# Substitutions in a minibinder against a DUF3553 protein

The target is a DUF3553 domain-containing protein from Myxococcota.

Target sequence: MSKALKTGGEVDSYCTKCKMILNHRIIAMVGTTPVRVECSTCNSHHNYRPRMPGEKSSPTASGTGRSSPTPRVAKETRAAQAERERTQSWEKSIAGKALKDFRPYRISERFNEGDLLRHSKFGDGVVLRVIDAGKVEVLFKDDTRTLAQGIGA

Starting binder sequence: GKEEKFEKVYKMVKEAAERAAKEVGIDLKKVYSLLDAVKPHIEDLVEENASEKDIKKFINLLVSYLKNR

Predicted structure:
Amino acid sequence: MSKALKTGGEVDSYCTKCKMILNHRIIAMVGTTPVRVECSTCNSHHNYRPRMPGEKSSPTASGTGRSSPTPRVAKETRAAQAERERTQSWEKSIAGKALKDFRPYRISERFNEGDLLRHSKFGDGVVLRVIDAGKVEVLFKDDTRTLAQGIGA
Amino acid sequence: GKEEKFEKVYKMVKEAAERAAKEVGIDLKKVYSLLDAVKPHIEDLVEENASEKDIKKFINLLVSYLKNR
């Protein structure tokens, strides 16, 4: 951790020539903070800029040497974040529930918000909301699905 | 195979639901939303090699549901 940033290392910075956040090589540091970088794309040398221009806060607010320099979240897409949040929400809803609390899903069954169900294809789920008399929205481990209900009841 | 049976069954269900919806004046958007919701059930019928009788029973239940809304 303490050796993640050093001269010759890589860091994401705004490139003043490319006008976007790109990968850079660290040319110089002051303490634990990069001050000069080289763009890995255009090879220009410029000051380390962790944020886009026009969104000005002090350079110390960039989360440089104080925050973890490992960008664990820098590569996560909105889709991947949403999937992780969905999986976490599902796990929380299923945690601590007895197997007998899950009702077998059948298209003729009616469900309410918070009901637990077991689907033969999709596994364990929790009803997020009742869309209408014939449809419910269900949270499964791998996806959120709209399922039919009350048909033939 | 089963992909062909699924398409045949789905077409039967879709056509029956569209006819029922037109008879009672239901918006076809709601019909297509319901068809998407029942697709997993249709897949189960096909995978379990459901008889034509069982498929028609499901179609009748779906049509009855639509007509009684």

Every structure and effect described here is computed rather than measured, and rests on how a predictive model rates the interface.

## Trial 1: D44→W

Binder D44, on helix 2, forms a salt bridge with target K121. With tryptophan there, predicted affinity is essentially unchanged, and the starting design remains the parent. W44 only grazes target S120, and binder L62 loses contact with target I151. The bridge appears dispensable, perhaps because binder E43 and E47 can also pair with that lysine.

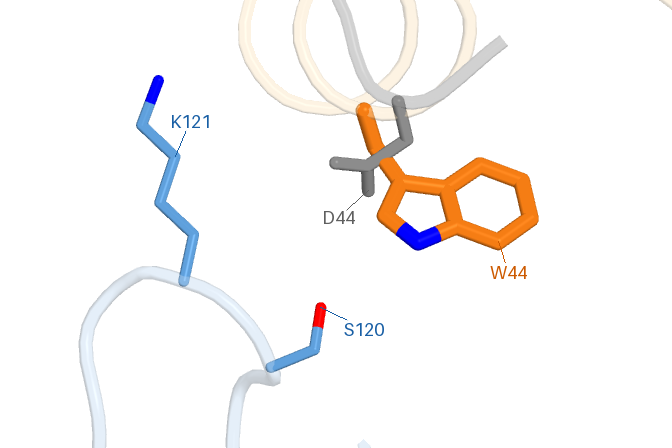
D44→W beside target S120 and K121, with the old side chain gray, the new one orange and target residues blue. The close-ups each come from a single predicted structure, whose polar contacts are dashed; the discussion ignores those that don't recur across predictions.

## Trial 2: P40→V

Binder P40, on helix 2, rests against target F122. Predicted affinity decreases with valine, so proline stays. V40 meets the same ring, and the contacts alone do not explain the loss; proline may shape the helix in a way that suits this surface.

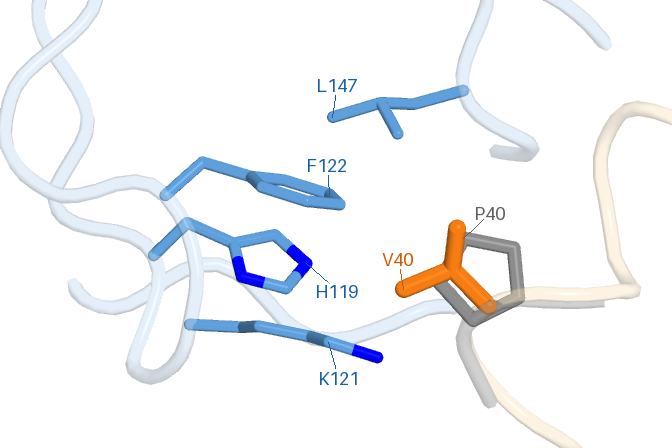
P40→V near target K121, F122 and L147.

## Trial 3: K2→F + Y65→F

Binder K2, on helix 1, has no stable target contact, while Y65, on helix 3, lies against target G134 and I151 and hydrogen-bonds to the G134 backbone. The pair increases predicted affinity and becomes the parent.

F2 finds no partner. F65 gives up the hydrogen bond but extends its packing to target A133 and G150, while binder A37 loses target T146. A ring without the hydroxyl may settle better against these small loop residues, although neither substitution is tested alone.

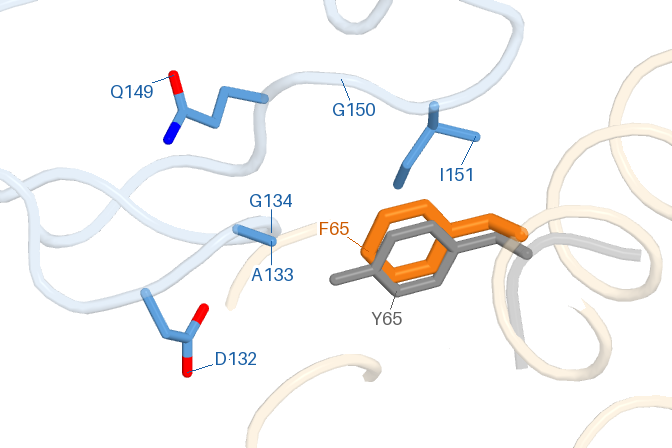
Y65→F among target A133, G134, G150 and I151.

## Trial 4: L34→A + F58→P + L61→K + F65→A

Binder L34, on helix 2, brushes target G134, K135 and I151. On helix 3, F58 meets target I107, L61 meets G152, and F65 covers the patch around G134 and I151. Predicted affinity decreases sharply, and the parent is kept. No reliable binding arrangement emerges, plausibly because the alanines remove nonpolar surface while proline disrupts helix 3.

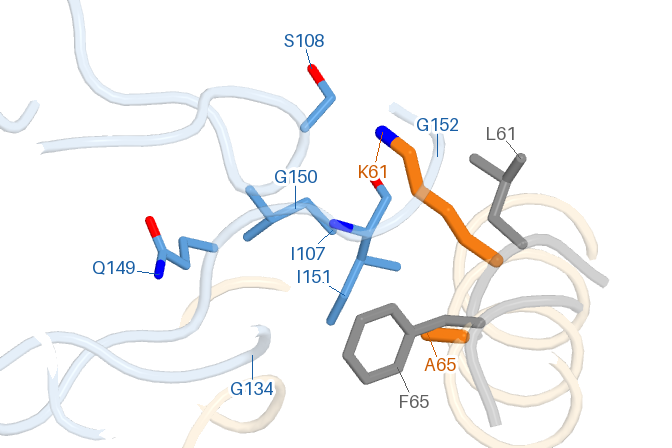
F65→A and L61→K overlaid on the parent's pose, near target G134, I151 and G152.

## Trial 5: E43→K + E47→Y + L61→F + L62→R

On binder helix 2, E43 forms a salt bridge with target K121, which E47 just reaches; on helix 3, L61 and L62 contact target G152 and I151, respectively. A large decrease in predicted affinity rules the set out. The binder cannot be placed with confidence. K43 may repel the target lysine, and R62 would bring charge to a hydrophobic contact.

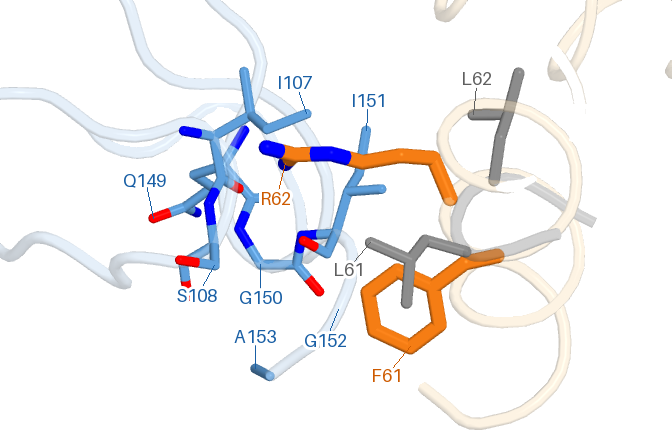
L61→F and L62→R overlaid on the parent's pose, beside target I151 and G152.

## Trial 6: E43→Q + L62→G

Binder E43 pairs with target K121, and L62 leans on target I151. Predicted affinity decreases steeply, leaving the parent in place. The modelled complex is too uncertain to assign contacts. Glutamine cannot form the salt bridge, and glycine both removes packing and tends to loosen helices, so either could be responsible.

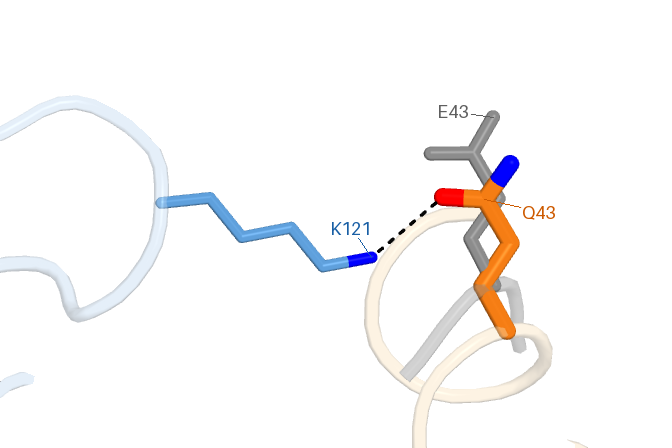
E43→Q opposite target K121.

## Trial 7: L34→R + A37→G + F58→E

Binder L34 skims target G134, K135 and I151; A37, on helix 2, sits against target strand residues K135, L147 and A148; and F58 contacts target I107. The combination greatly decreases predicted affinity and is discarded. No dependable pose is found, possibly because two charges enter largely nonpolar sites while glycine removes a closely fitting methyl group.

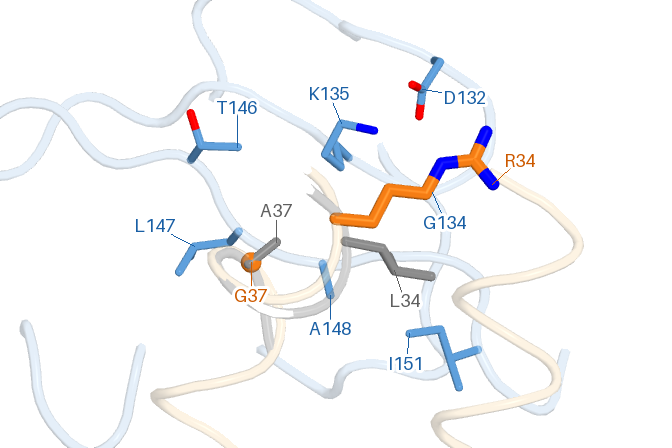
A37→G and L34→R overlaid on the parent's pose, near target K135, L147 and A148.

## Trial 8: L62→M

Binder L62 packs against target I151. Methionine leaves predicted affinity about level and is not adopted. M62 touches I151 only lightly, which suggests that this position tolerates looser packing from another hydrophobic, helix-favoring residue.

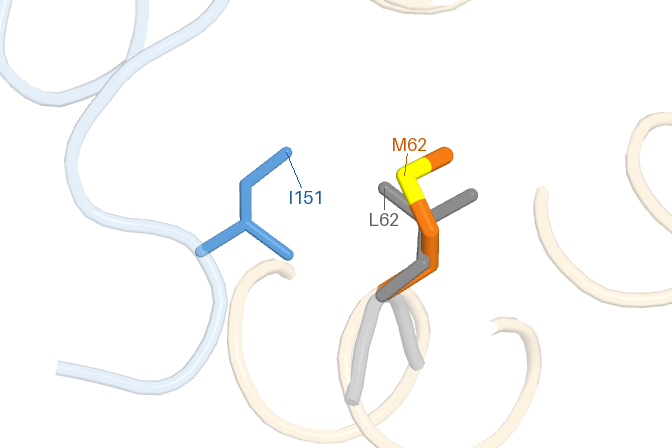
L62→M beside target I151.

## Trial 9: L34→F + A37→L + L61→I + R69→Q

Binder L34 lightly touches target G134, K135 and I151, A37 abuts the target strands, L61 meets target G152, and terminal R69 has no stable partner. Predicted affinity decreases markedly, so the parent stands. The variant has no well-defined placement. Crowding by the larger side chains at 34 and 37 is a plausible cause.

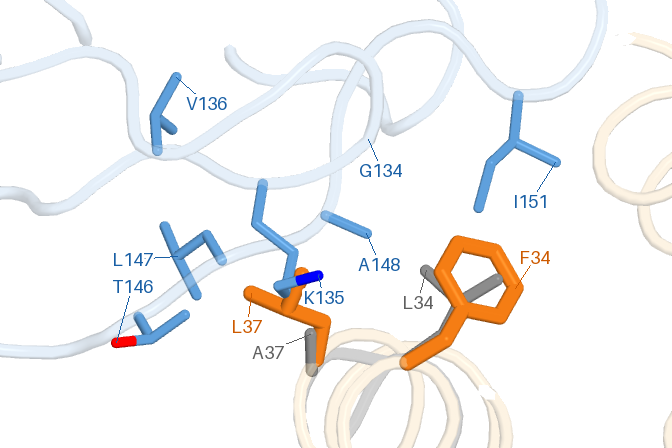
A37→L and L34→F overlaid on the parent's pose, against target G134, K135 and A148.

## Trial 10: H41→N + L61→R

Binder H41, on helix 2, contacts target I107, and L61 contacts target G152. There is little change in predicted affinity, and neither substitution is retained. Both new residues keep those partners, while binder A37 regains target T146 and F65 loses target G150. Positions 41 and 61 thus seem to accommodate polar side chains, at least together.

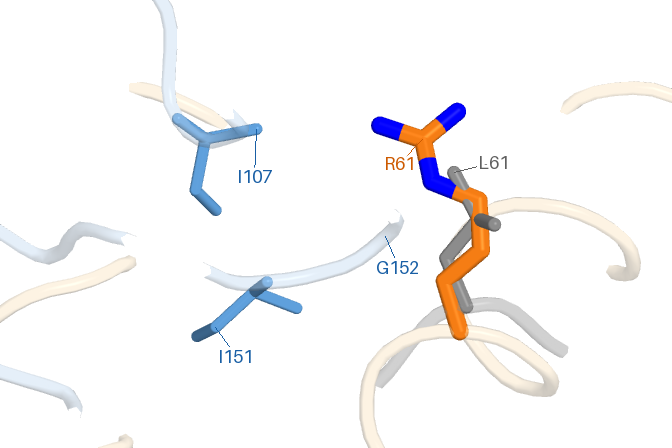
L61→R near target I107, I151 and G152.

## Trial 11: V38→L

Binder V38, on helix 2, scarcely reaches target A148 and I151. Predicted affinity increases with leucine, making this variant the parent. L38 packs against target I107 and A148, and binder A37 recovers target T146. The longer side chain probably fills nonpolar space that valine leaves open.

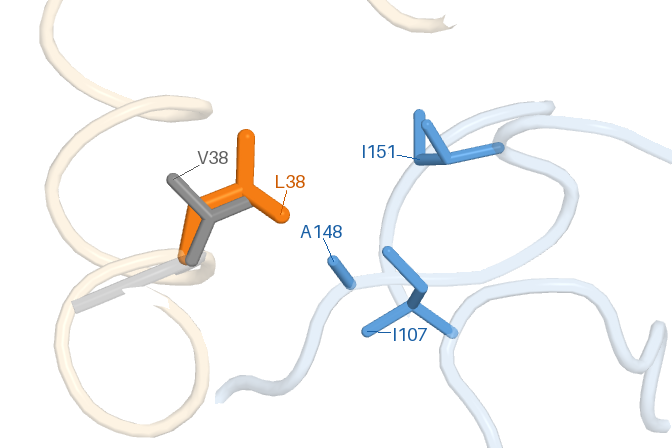
V38→L among target I107, A148 and I151.

## Trial 12: L34→D + A37→W

Binder L34 now rests on target G134, and A37 nestles against target K135, T146, L147 and A148. The pair brings a large decrease in predicted affinity and is dropped. How the variant would dock is unclear. Tryptophan is probably too big for the alanine site, and aspartate would be costly to bury.

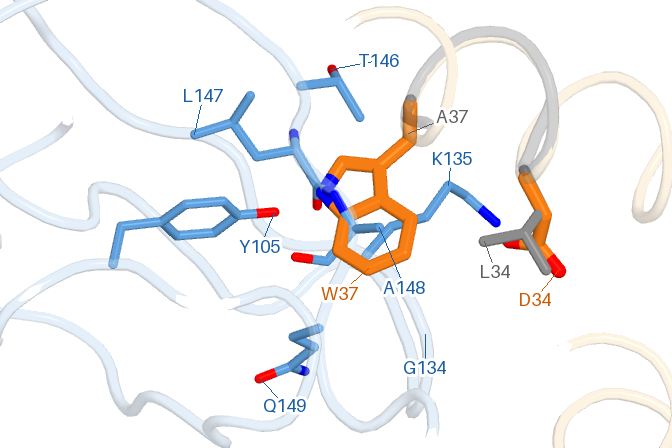
A37→W and L34→D overlaid on the parent's pose, near target G134, K135 and L147.

## Trial 13: L34→R

Binder L34, which contacts target G134, changes alone. Predicted affinity decreases strongly, and leucine is retained. The model finds no convincing complex; a long cation may fit poorly here, especially near target K135. This substitution could have sufficed for the loss in trial 7, although the parent differs.

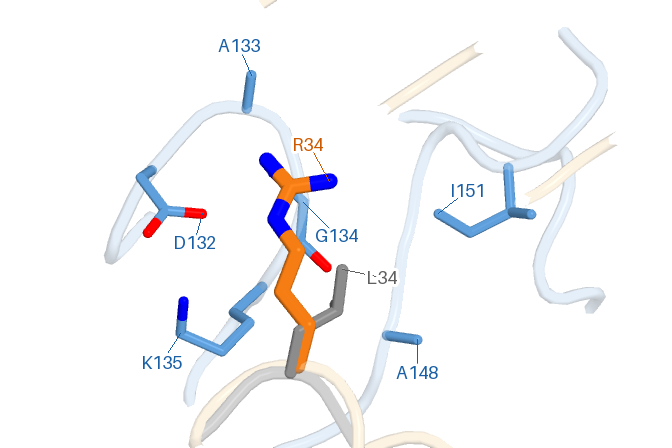
L34→R overlaid on the parent's pose, beside target G134, K135 and I151.

## Trial 14: L38→P + R69→V

Binder L38 contacts target I107 and A148, while R69 lies near the similarly charged target R110. Predicted affinity decreases severely, and the parent is unchanged. With no trustworthy pose, the likeliest reading is that proline removes packing and distorts helix 2, outweighing any relief of charge repulsion.

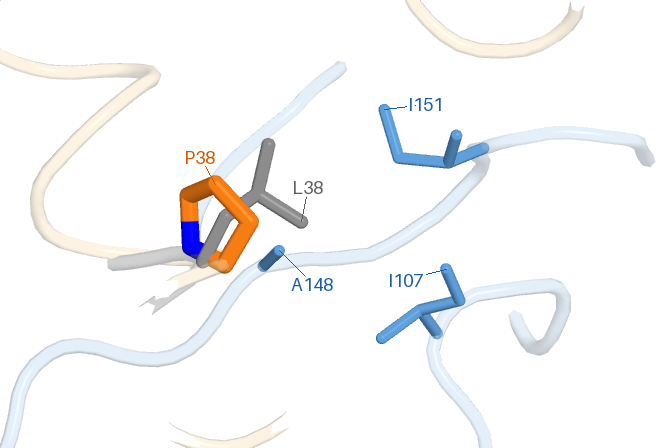
L38→P overlaid on the parent's pose, among target I107, A148 and I151.

## Trial 15: S33→D + A37→I + L38→A + F58→Y

On binder helix 2, S33 grazes target K135, A37 fits against the strands, and L38 meets target A148 and I107, the latter shared with binder F58. A steep decrease in predicted affinity follows, and the set is rejected. The binding geometry is unresolved. Isoleucine may crowd position 37 while alanine leaves a gap at 38.

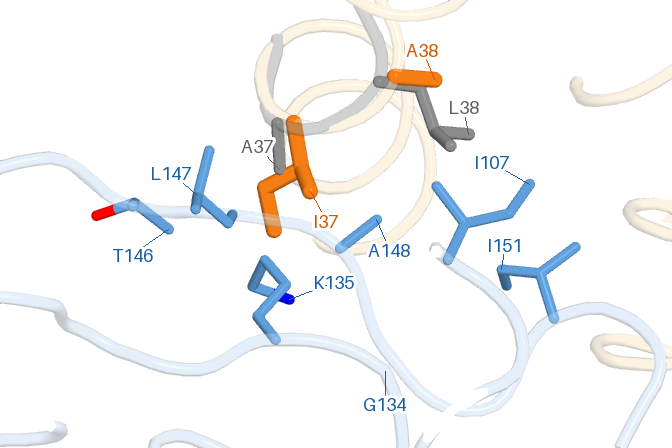
A37→I and L38→A overlaid on the parent's pose, near target I107, L147 and A148.

## Trial 16: A37→F + E43→D + R69→V

Binder A37 lies against the target strands, E43 pairs with target K121, and R69 is close to target R110. These substitutions sharply decrease predicted affinity and are not carried forward. No credible placement results. The shorter acid may reach the lysine less easily, but bulk at 37 is a recurring suspect: every enlargement fares badly, though always alongside other changes.

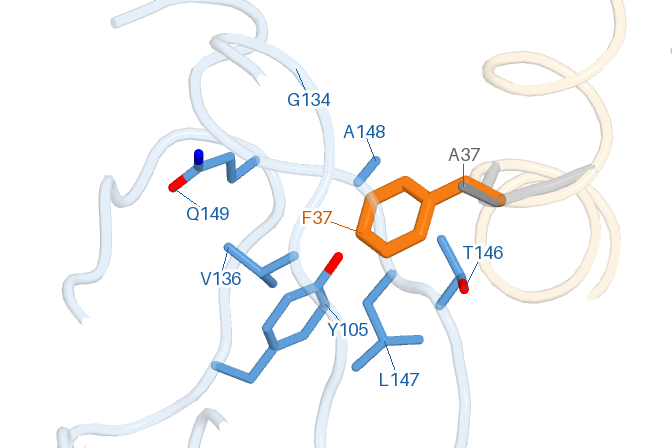
A37→F overlaid on the parent's pose, against target T146, L147 and A148.

## Trial 17: E3→H + D44→E + N68→R

Binder E3, on helix 1, and N68, on helix 3, lack stable target contacts, whereas D44 bridges to target K121. Predicted affinity increases, and all three substitutions enter the parent.

The binder shifts on the target. E44 loses the bridge and brushes target S120, R68 just reaches target A153, and H3 has no steady partner. These light contacts do not explain the gain, which may reflect the repositioning.

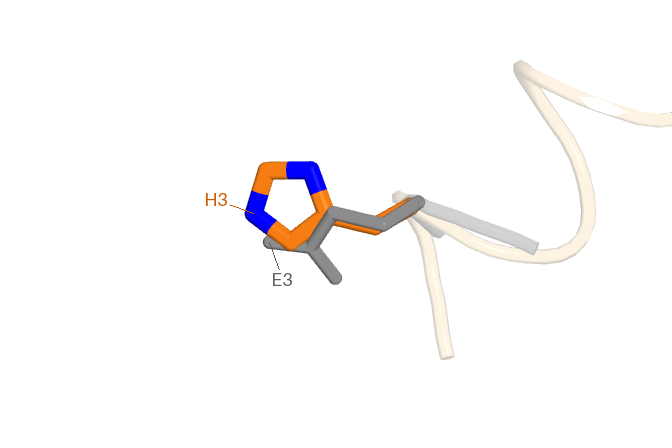
E3→H, with no target residue near enough to draw.

## Trial 18: E7→M + A16→G + L61→I + R69→Q

Binder E7 and A16, on helix 1, make no lasting target contact; L61 rests on target G152, and R69 skims target A133. The result is an increase in predicted affinity and a new parent.

I61 packs against target I151, M7 grazes target T41, Q69 still skims A133, and G16 has no partner. Trading a glycine contact for an isoleucine may improve hydrophobic packing, though no substitution is isolated. Since L61→I and R69→Q also occur in trial 9, that loss more likely stems from positions 34 and 37.

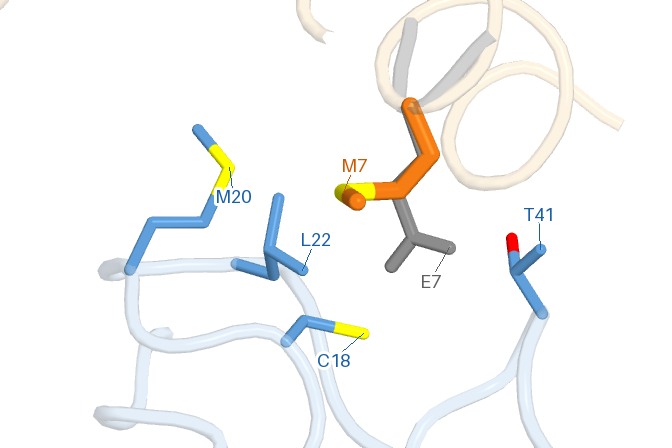
E7→M near target M20, L22 and T41, with the old binder overlaid on the new pose.

## Trial 19: K8→R + K53→R + S64→A

Binder K8, on helix 1, and K53 and S64, on helix 3, have no persistent target contacts. Predicted affinity holds roughly steady, so the parent is kept. The replacements also find no partners, consistent with mild changes outside the interface.

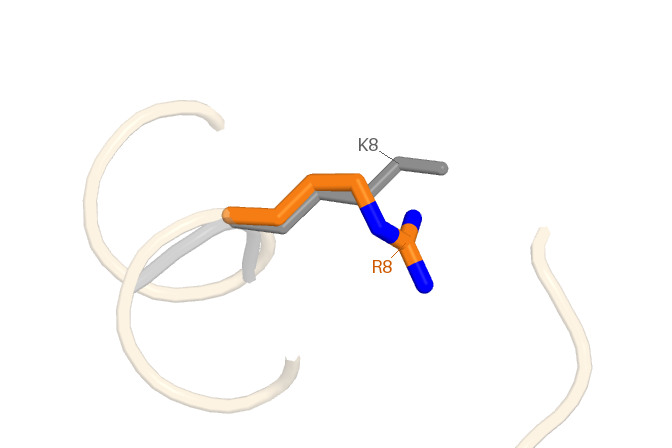
K8→R, with the old binder overlaid on the new pose and no target residue within drawing range.

## The final design and what the predictions favor

The best design is that of trial 18, whose predicted affinity is far above the starting design's. It carries K2→F + E3→H + E7→M + A16→G + V38→L + D44→E + L61→I + Y65→F + N68→R + R69→Q.

Final binder sequence: GFHEKFMKVYKMVKEGAERAAKEVGIDLKKVYSLLDALKPHIEELVEENASEKDIKKFINILVSFLKRQ

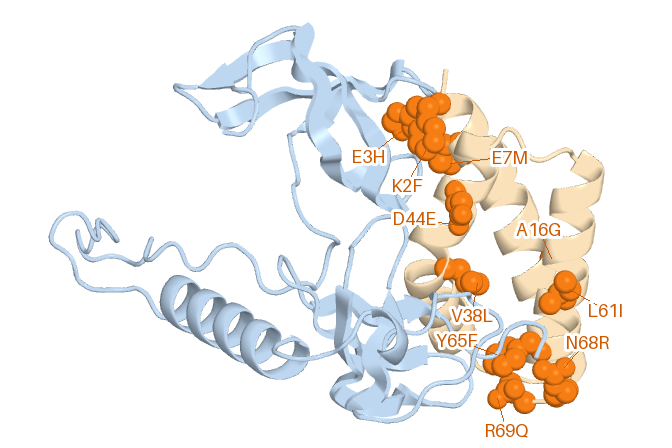
The final complex, with the target pale blue, the binder pale orange and side chains that differ from the start as orange spheres.

The predictions favor a closely fitted nonpolar face on binder helices 2 and 3. Binder L34, L38, I61, L62 and F65 surround target I151, while L38, H41 and F58 cover target I107. Leucine at 38 is the only gain traced to a single substitution. Position 65 appears to suit phenylalanine, and position 40 prefers proline to valine against target F122. Position 37 seems to need alanine, which lets the binder approach closely enough for a hydrogen bond between its backbone and that of target A148.

Around this core, binder E43 and E47 supply acidic partners for target K121. In the final complex, binder H3 also packs against target S40 and T41 and hydrogen-bonds to the S40 backbone. Binder positions 41, 44 and 61 accept some variety.

The predictions argue directly against arginine at binder position 34. On the weaker evidence of combined substitutions, they also disfavor bulk at 37, proline at 38 or 58, loss of glutamate at 43, and very small or charged residues in place of the hydrophobic side chains at 34, 38, 58, 62 and 65.